Interviewer: The target is a bacterial restriction endonuclease, possibly a single domain of it.

Target sequence: MRDLPWTIEKLRALPPFEFENWAVIALGGIPNKVQVGDMGLDGRIFPVGTQPADKGSMFADDWFPIQVKQTDKVGRPDIDAFQAVMEREGENGRQRGFFVAFGYSEDAKRECAAFHKRTGRIIKLLTVQEILDEEHVQKMSLRRNGS

Starting binder: DEDEVEEYFEFYVEEYEERMGGEVSEEEYEALRPRFRRMYRTLVRYFPEFRDYFRERREAFRRRQ

Co-folded model of the target and the binder:
């Protein structure tokens, strides 16, 4: 018996570690094995199967951080912490990253825009609903093509 | 294009095998496919320039063959 489809209600009820793993896997990332004490990362996306691209490429990052929080309101402090993770290695740090939650404060959204202006680095703020909606759209597209 | 994405997946698996130093099992291959497809959709949806990235990686891989 395959599992029932995920819903907002089911995802709110998950233990936090399981919610974090769900979010990371839904984006195509690899979850962090450590349940506690991680440097603020819940997972990573690895777009290449071989050695990292040369530093001179616009695609120099060989992985993208994913941070997850099981809350309806991610605030500025949560964004500040994620920024620190992205900047940890200076010029060799992460240029793009993903945050997943049920919702974000206006201050969080405003800070991500300011961060981009200041550094060129991008934090994509995703909601659980957006992820579920994207999965639904993909399933409908496959059915239409298969018909 | 679904055929195009499947082709990118095939090159991704070949790169993965080179990094790991061995062939993936059929079970691993089938597990990698949906993860790759989710990753591809995520990157291309939120950073559209990644379509060019995957095309360039495929072309670079073909030149090494």
């Amino acid at each position: 018996m395959r599992d029932l489809p995920w819903t907002i209600e089911k995802l709110r009820a998950l233990p936090p570690f399981e919610f974090e793993n769900w979010a990371v896997i839904a984006l195509g990332g690899i979850p962090n094995k450590v349940q506690v004490g991680d440097m603020g990362l819940d997972g990573r996306i690895f777009p290449v199967g071989t050695q990292p691209a040369d530093k001179g490429s616009m695609f120099a990052d060989d992985w993208f951080p994913i941070q997850v929080k099981q809350t309806d309101k991610v605030g500025r402090p949560d964004i500040d912490a994620f920024q620190a993770v992205m900047e940890r290695e200076g010029e060799n740090g992460r240029q793009r990253g993903f945050f997943v939650a049920f919702g974000y404060s206006e201050d969080a959204k405003r800070e991500c825009a300011a961060f981009h202006k200041r550094t060129g680095r991008i934090i994509k703020l995703l909601t659980v609903q957006e992820i579920l909606d994207e999965e639904h759209v993909q399933k409908m597209s496959l059915r239409r093509n298969g018909s | 294009d679904e055929d195009e994405v499947e082709e990118y997946f095939e090159f991704y698996v070949e790169e993965y095998e080179e990094r790991m130093g061995g062939e993936v099992s059929e079970e691993e291959y089938e597990a990698l496919r949906p993860r790759f497809r989710r990753m591809y959709r995520t990157l291309v949806r939120y950073f559209p320039e990644f379509r060019d990235y995957f095309r360039e990686r495929r072309e670079a891989f073909r030149r090494r063959q």

Designer: All structures and binding effects discussed here are predicted, and none has been measured.

Interviewer: What does the first trial, F50→M/F61→Y, do?

Designer: The modelled interface improves. Both positions lie in the binder's third helix. F50 rests against target F64, whereas the flexible methionine also reaches F59. Position 61 makes no stable contact either way. Methionine may fit better between the aromatic rings, but the substitutions arrive together, so neither gets sole credit. Both enter the working design.

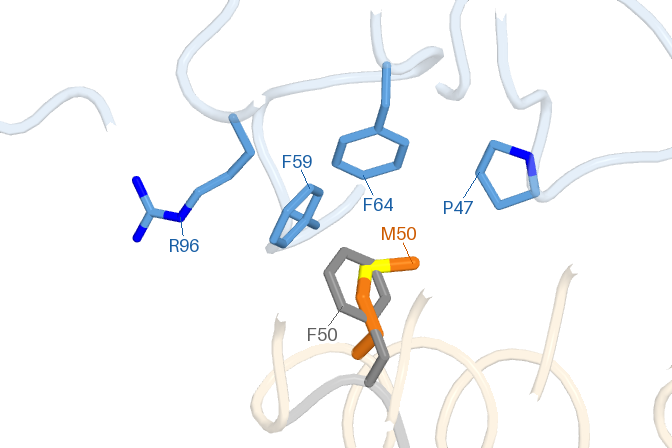
F50→M near target P47, F59, F64 and R96, with the old side chain gray, the new one orange and target residues blue. Only one of the repeated predictions is pictured each time, with dashes for its possible hydrogen bonds; the text counts only contacts that most of the models share.

Interviewer: And Y12→A/F54→L?

Designer: The modelled interface deteriorates. In the first helix, Y12 covers target V48 and G49, while alanine keeps only V48. In the third, F54 lies against target P47, while leucine merely grazes V48 and T50. Losing either ring could be responsible, and the pair is dropped.

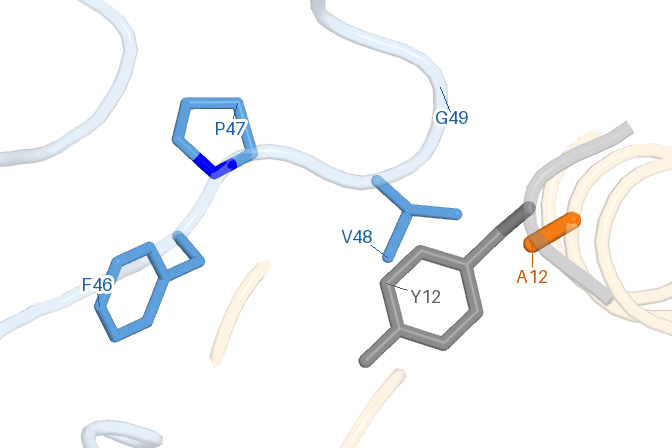
Y12→A beside target F46, P47, V48 and G49.

Interviewer: What about L43→V, in the second helix?

Designer: It also makes the modelled interface deteriorate. Leucine meets a hydrophobic patch formed by target I45, F64 and F98. Valine retains only F64, probably because it is too short. L43 stays.

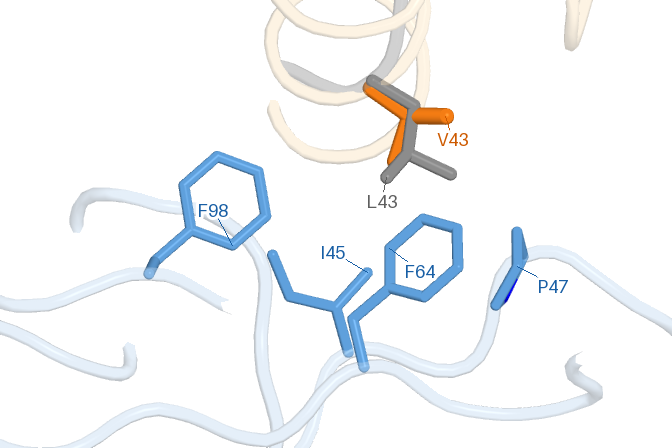
L43→V with target I45, P47, F64 and F98.

Interviewer: How does L43→F/D52→N fare?

Designer: Again the modelled interface deteriorates. Phenylalanine keeps leucine's partners and adds target P47. In the third helix, D52 only brushes target M58, and asparagine has no lasting contact. The contacts offer no clear explanation, and neither substitution is kept.

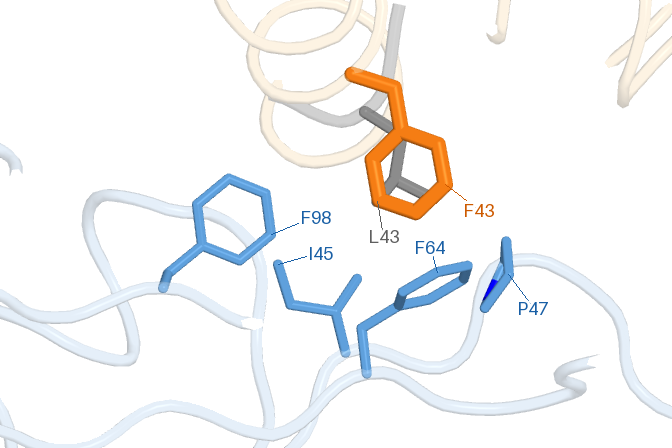
L43→F among target I45, P47, F64 and F98.

Interviewer: What happens with R35→Q/F54→L?

Designer: The modelled interface deteriorates, so the working design stands. Position 35, in the second helix, only skims the target loop around G28 with either side chain. L54 again gives up target P47, as does the neighboring binder residue Y53. That makes position 54 the likelier cause.

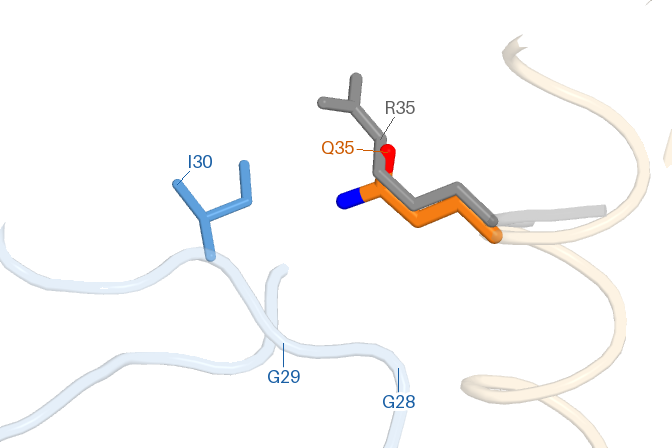
R35→Q near target G28, G29 and I30.

Interviewer: And E15→L/F47→D?

Designer: The modelled interface deteriorates sharply, and no reliable binding arrangement emerges. E15, in the first helix, had touched target V48. F47, in the loop between the second and third helices, had nestled against target R96, F98, I122 and K124. A short, charged aspartate is probably a poor replacement for that ring, though E15→L may contribute. Both are discarded.

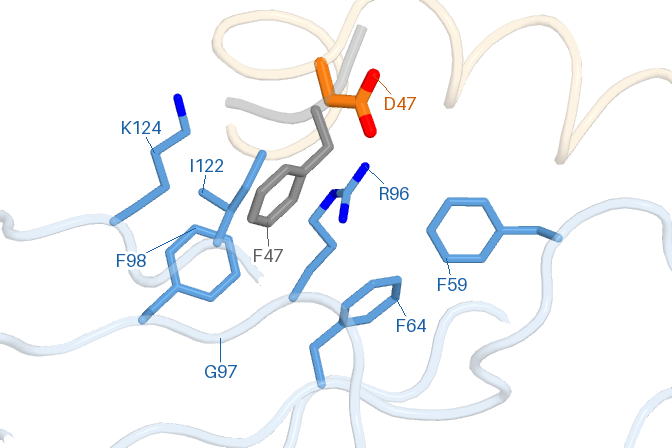
F47→D, laid onto the earlier pose, with target F59, F64, R96, G97, F98, I122 and K124.

Interviewer: What does F54→I do?

Designer: With this substitution alone, the modelled interface deteriorates. Isoleucine leaves target P47 and hardly reaches V48, and binder Y53 loses P47 too. Aromatic rings stack well on proline, which may explain why every aliphatic replacement tried here falls short. F54 remains.

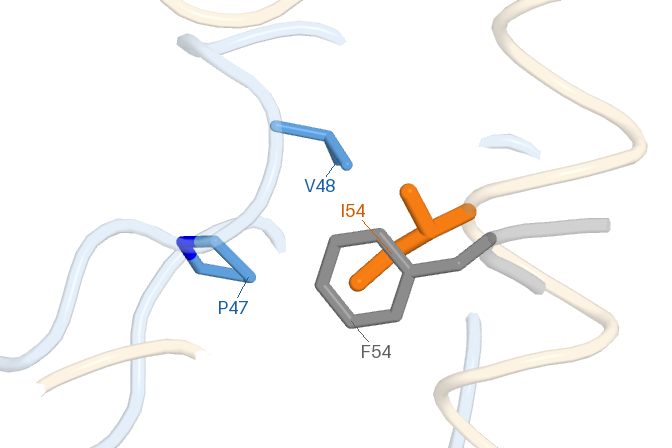
F54→I beside target P47 and V48.

Interviewer: And L43→F by itself?

Designer: The modelled interface deteriorates without D52→N as well. The ring adds target P47 to I45, F64 and F98, while binder Y53 loses P47. Taken with valine, this suggests a site suited to leucine's size and shape, so leucine stays.

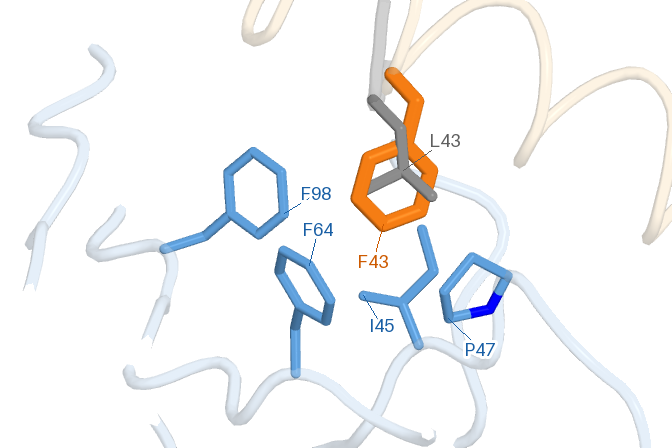
L43→F alone, with target I45, P47, F64 and F98.

Interviewer: What comes of Y12→F/R38→Q?

Designer: The modelled interface is essentially unchanged. F12 loses target G49 and only grazes V48. In the second helix, R38 lies along target A26, L27 and G28, whereas glutamine keeps G28 and hydrogen-bonds to the A26 backbone. Gains and losses may cancel, and the pair is not adopted.

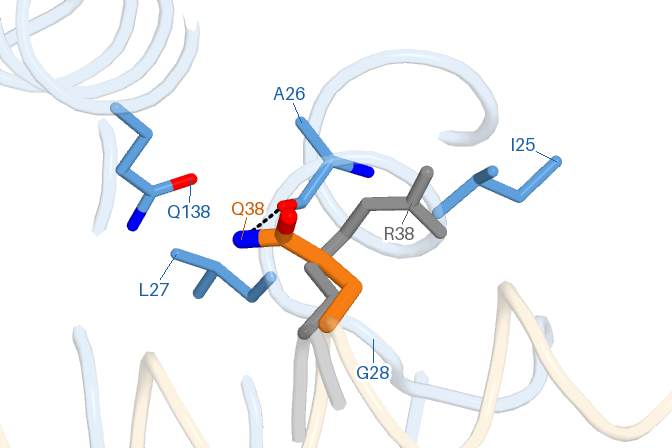
R38→Q near target I25, A26, L27, G28 and Q138.

Interviewer: How about M39→A?

Designer: Here the modelled interface improves. Methionine, in the second helix, presses against target G28, I45 and P47. Alanine touches these only lightly, along with F46 and G49. Removing bulk may let the helix settle more comfortably against the target. A39 joins the working design.

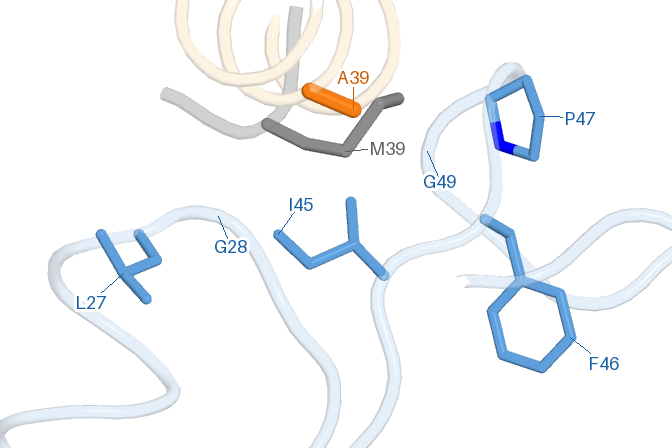
M39→A facing target L27, G28, I45, F46, P47 and G49.

Interviewer: And T42→M, a turn further along?

Designer: The modelled interface deteriorates greatly. Threonine hydrogen-bonds to the backbone of target L27 and sits against L27 and F98. Methionine has no hydroxyl, retains only the nonpolar contact with L27, and the binder shifts. The site appears to need something small and polar, so T42 stays.

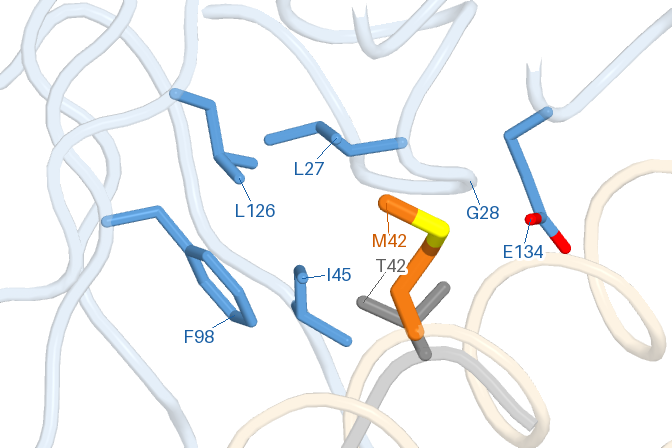
T42→M with target L27, G28, I45, F98, L126 and E134.

Interviewer: What follows from R38→Y/A39→E?

Designer: The modelled interface deteriorates severely, leaving no trustworthy placement of the binder. R38 had rested on target G28, and A39 had sat close to I45 and P47. Glutamate may force charge and bulk into that largely nonpolar space, but tyrosine's share is unknown. Neither is retained.

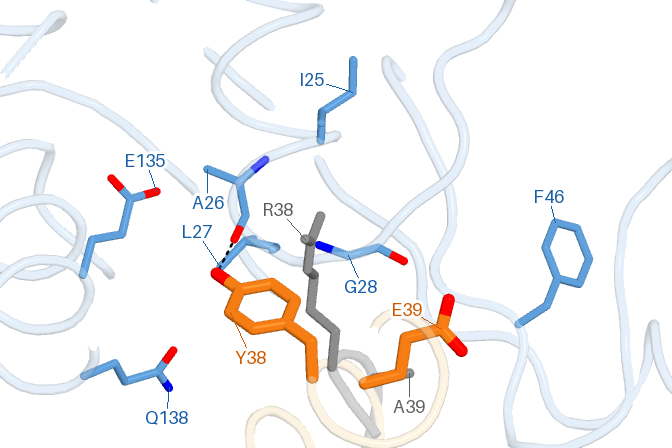
R38→Y/A39→E near target I25, A26, L27, G28, F46, E135 and Q138.

Interviewer: And R45→N/Y53→F?

Designer: The modelled interface deteriorates markedly. In the second helix, R45's salt bridge to target E134 becomes a hydrogen bond from asparagine. In the third, Y53 touches target P47 and F59 and hydrogen-bonds to D62. Phenylalanine, lacking the hydroxyl, meets V48 and F59 instead, and the binder moves. Either polar change could matter, and both are set aside.

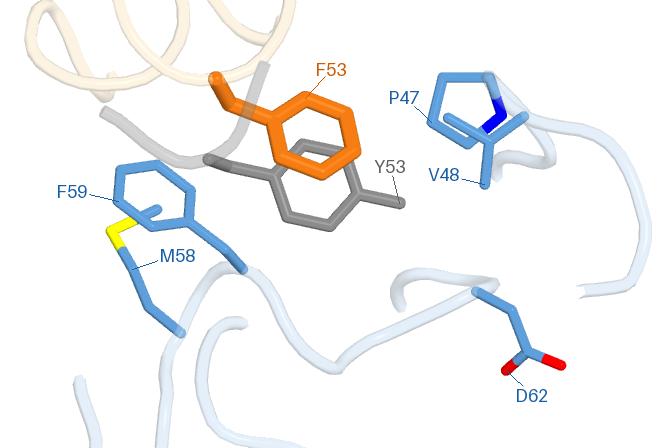
Y53→F with target P47, V48, M58, F59 and D62.

Interviewer: What does R57→H do, in the third helix?

Designer: The modelled interface deteriorates heavily. Arginine runs along target M58 and F59 and forms a salt bridge with D62. Histidine touches V48 and F59 but loses the bridge, presumably because it is shorter and mostly uncharged. It is not kept.

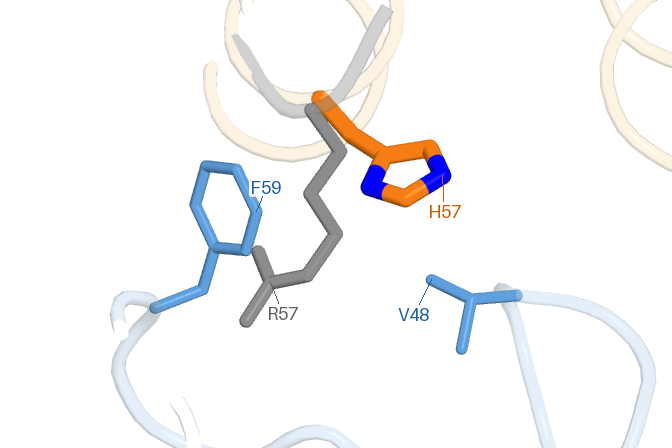
R57→H, with the old binder laid onto the new pose, beside target V48 and F59.

Interviewer: And D1→S/R57→K?

Designer: With this pair, the modelled interface improves. Lysine preserves arginine's contacts with target M58 and F59 and the bridge to D62, and adds a hydrogen bond to the M58 backbone. Position 1, at the binder's tip, stays clear of the target either way. Lysine is the plausible contributor, though it is not tested alone. Both go into the working design.

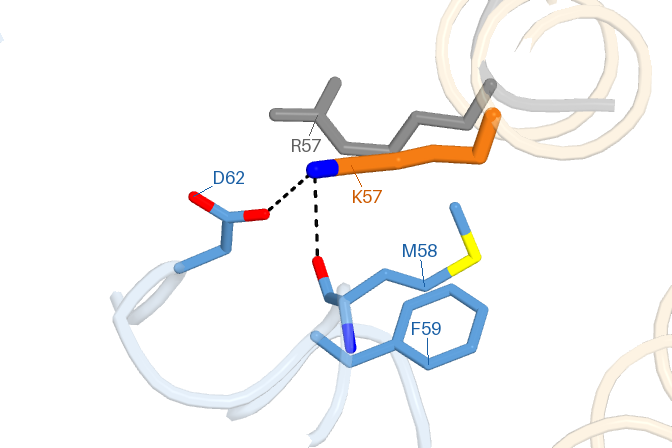
R57→K with target M58, F59 and D62.

Interviewer: How does Y53→V turn out?

Designer: The modelled interface deteriorates substantially. Valine loses tyrosine's hold on target P47, F59 and D62. The binder shifts, and its F11 and Y12 come away from F59. Both the ring's reach and its hydroxyl seem useful, and Y53 stays.

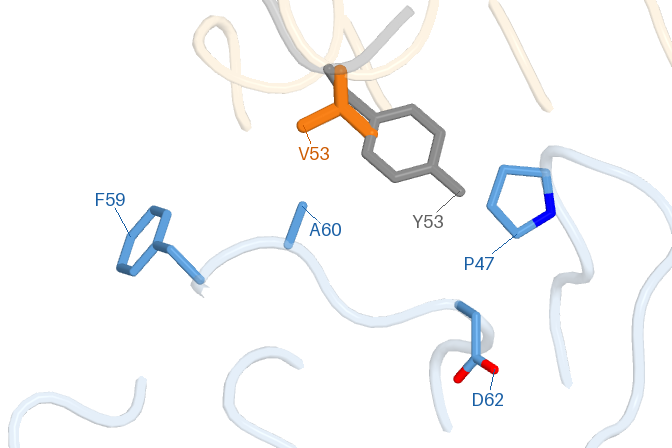
Y53→V near target P47, F59, A60 and D62.

Interviewer: What about E2→M, at the start of the first helix?

Designer: The modelled interface deteriorates sharply, although neither side chain has a stable target contact. Binder F11 loses target M58 and F59, and Y12 loses F59. Nothing at position 2 directly explains this. E2 is retained.

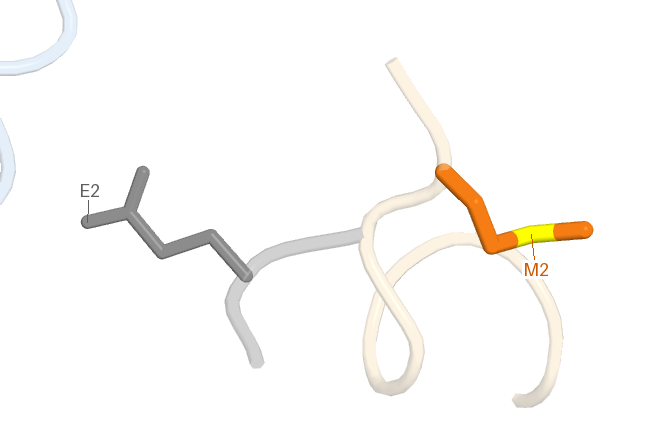
E2→M, with the old binder laid onto the new pose and no target residue close enough to draw.

Interviewer: Which design comes out best overall?

Designer: The one carrying D1→S/M39→A/F50→M/R57→K/F61→Y. Its modelled interface is confidently predicted and improves greatly on the start.

Final binder: SEDEVEEYFEFYVEEYEERMGGEVSEEEYEALRPRFRRAYRTLVRYFPEMRDYFREKREAYRRRQ

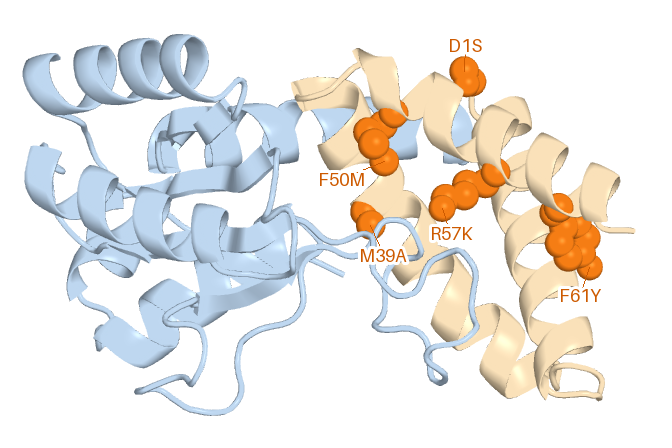
The final complex, with the target pale blue, the binder pale orange and side chains that differ from the start as orange spheres.

Interviewer: What does this target want from a binder?

Designer: The predictions favor a closely fitted hydrophobic center. Binder L43 and M50 cover the target surface around P47 and F64, while aromatic Y46 and F47 lie against F98 and K124. Position 54 favors a ring beside target P47, and position 39 favors little bulk. Binder F11 and Y12 help cover the target loop carrying F59, though their individual importance is unsettled.

Around that center, the predictions favor precise polar contacts: T42 to the target's L27 backbone, Y53 and a long, positive side chain at 57 to target D62, and probably R45 to target E134. They disfavor resizing L43, lengthening T42, removing the rings at 53 or 54, and probably placing acidic residues at 39 or 47. Even a position away from the target, such as E2, cannot be assumed free to change.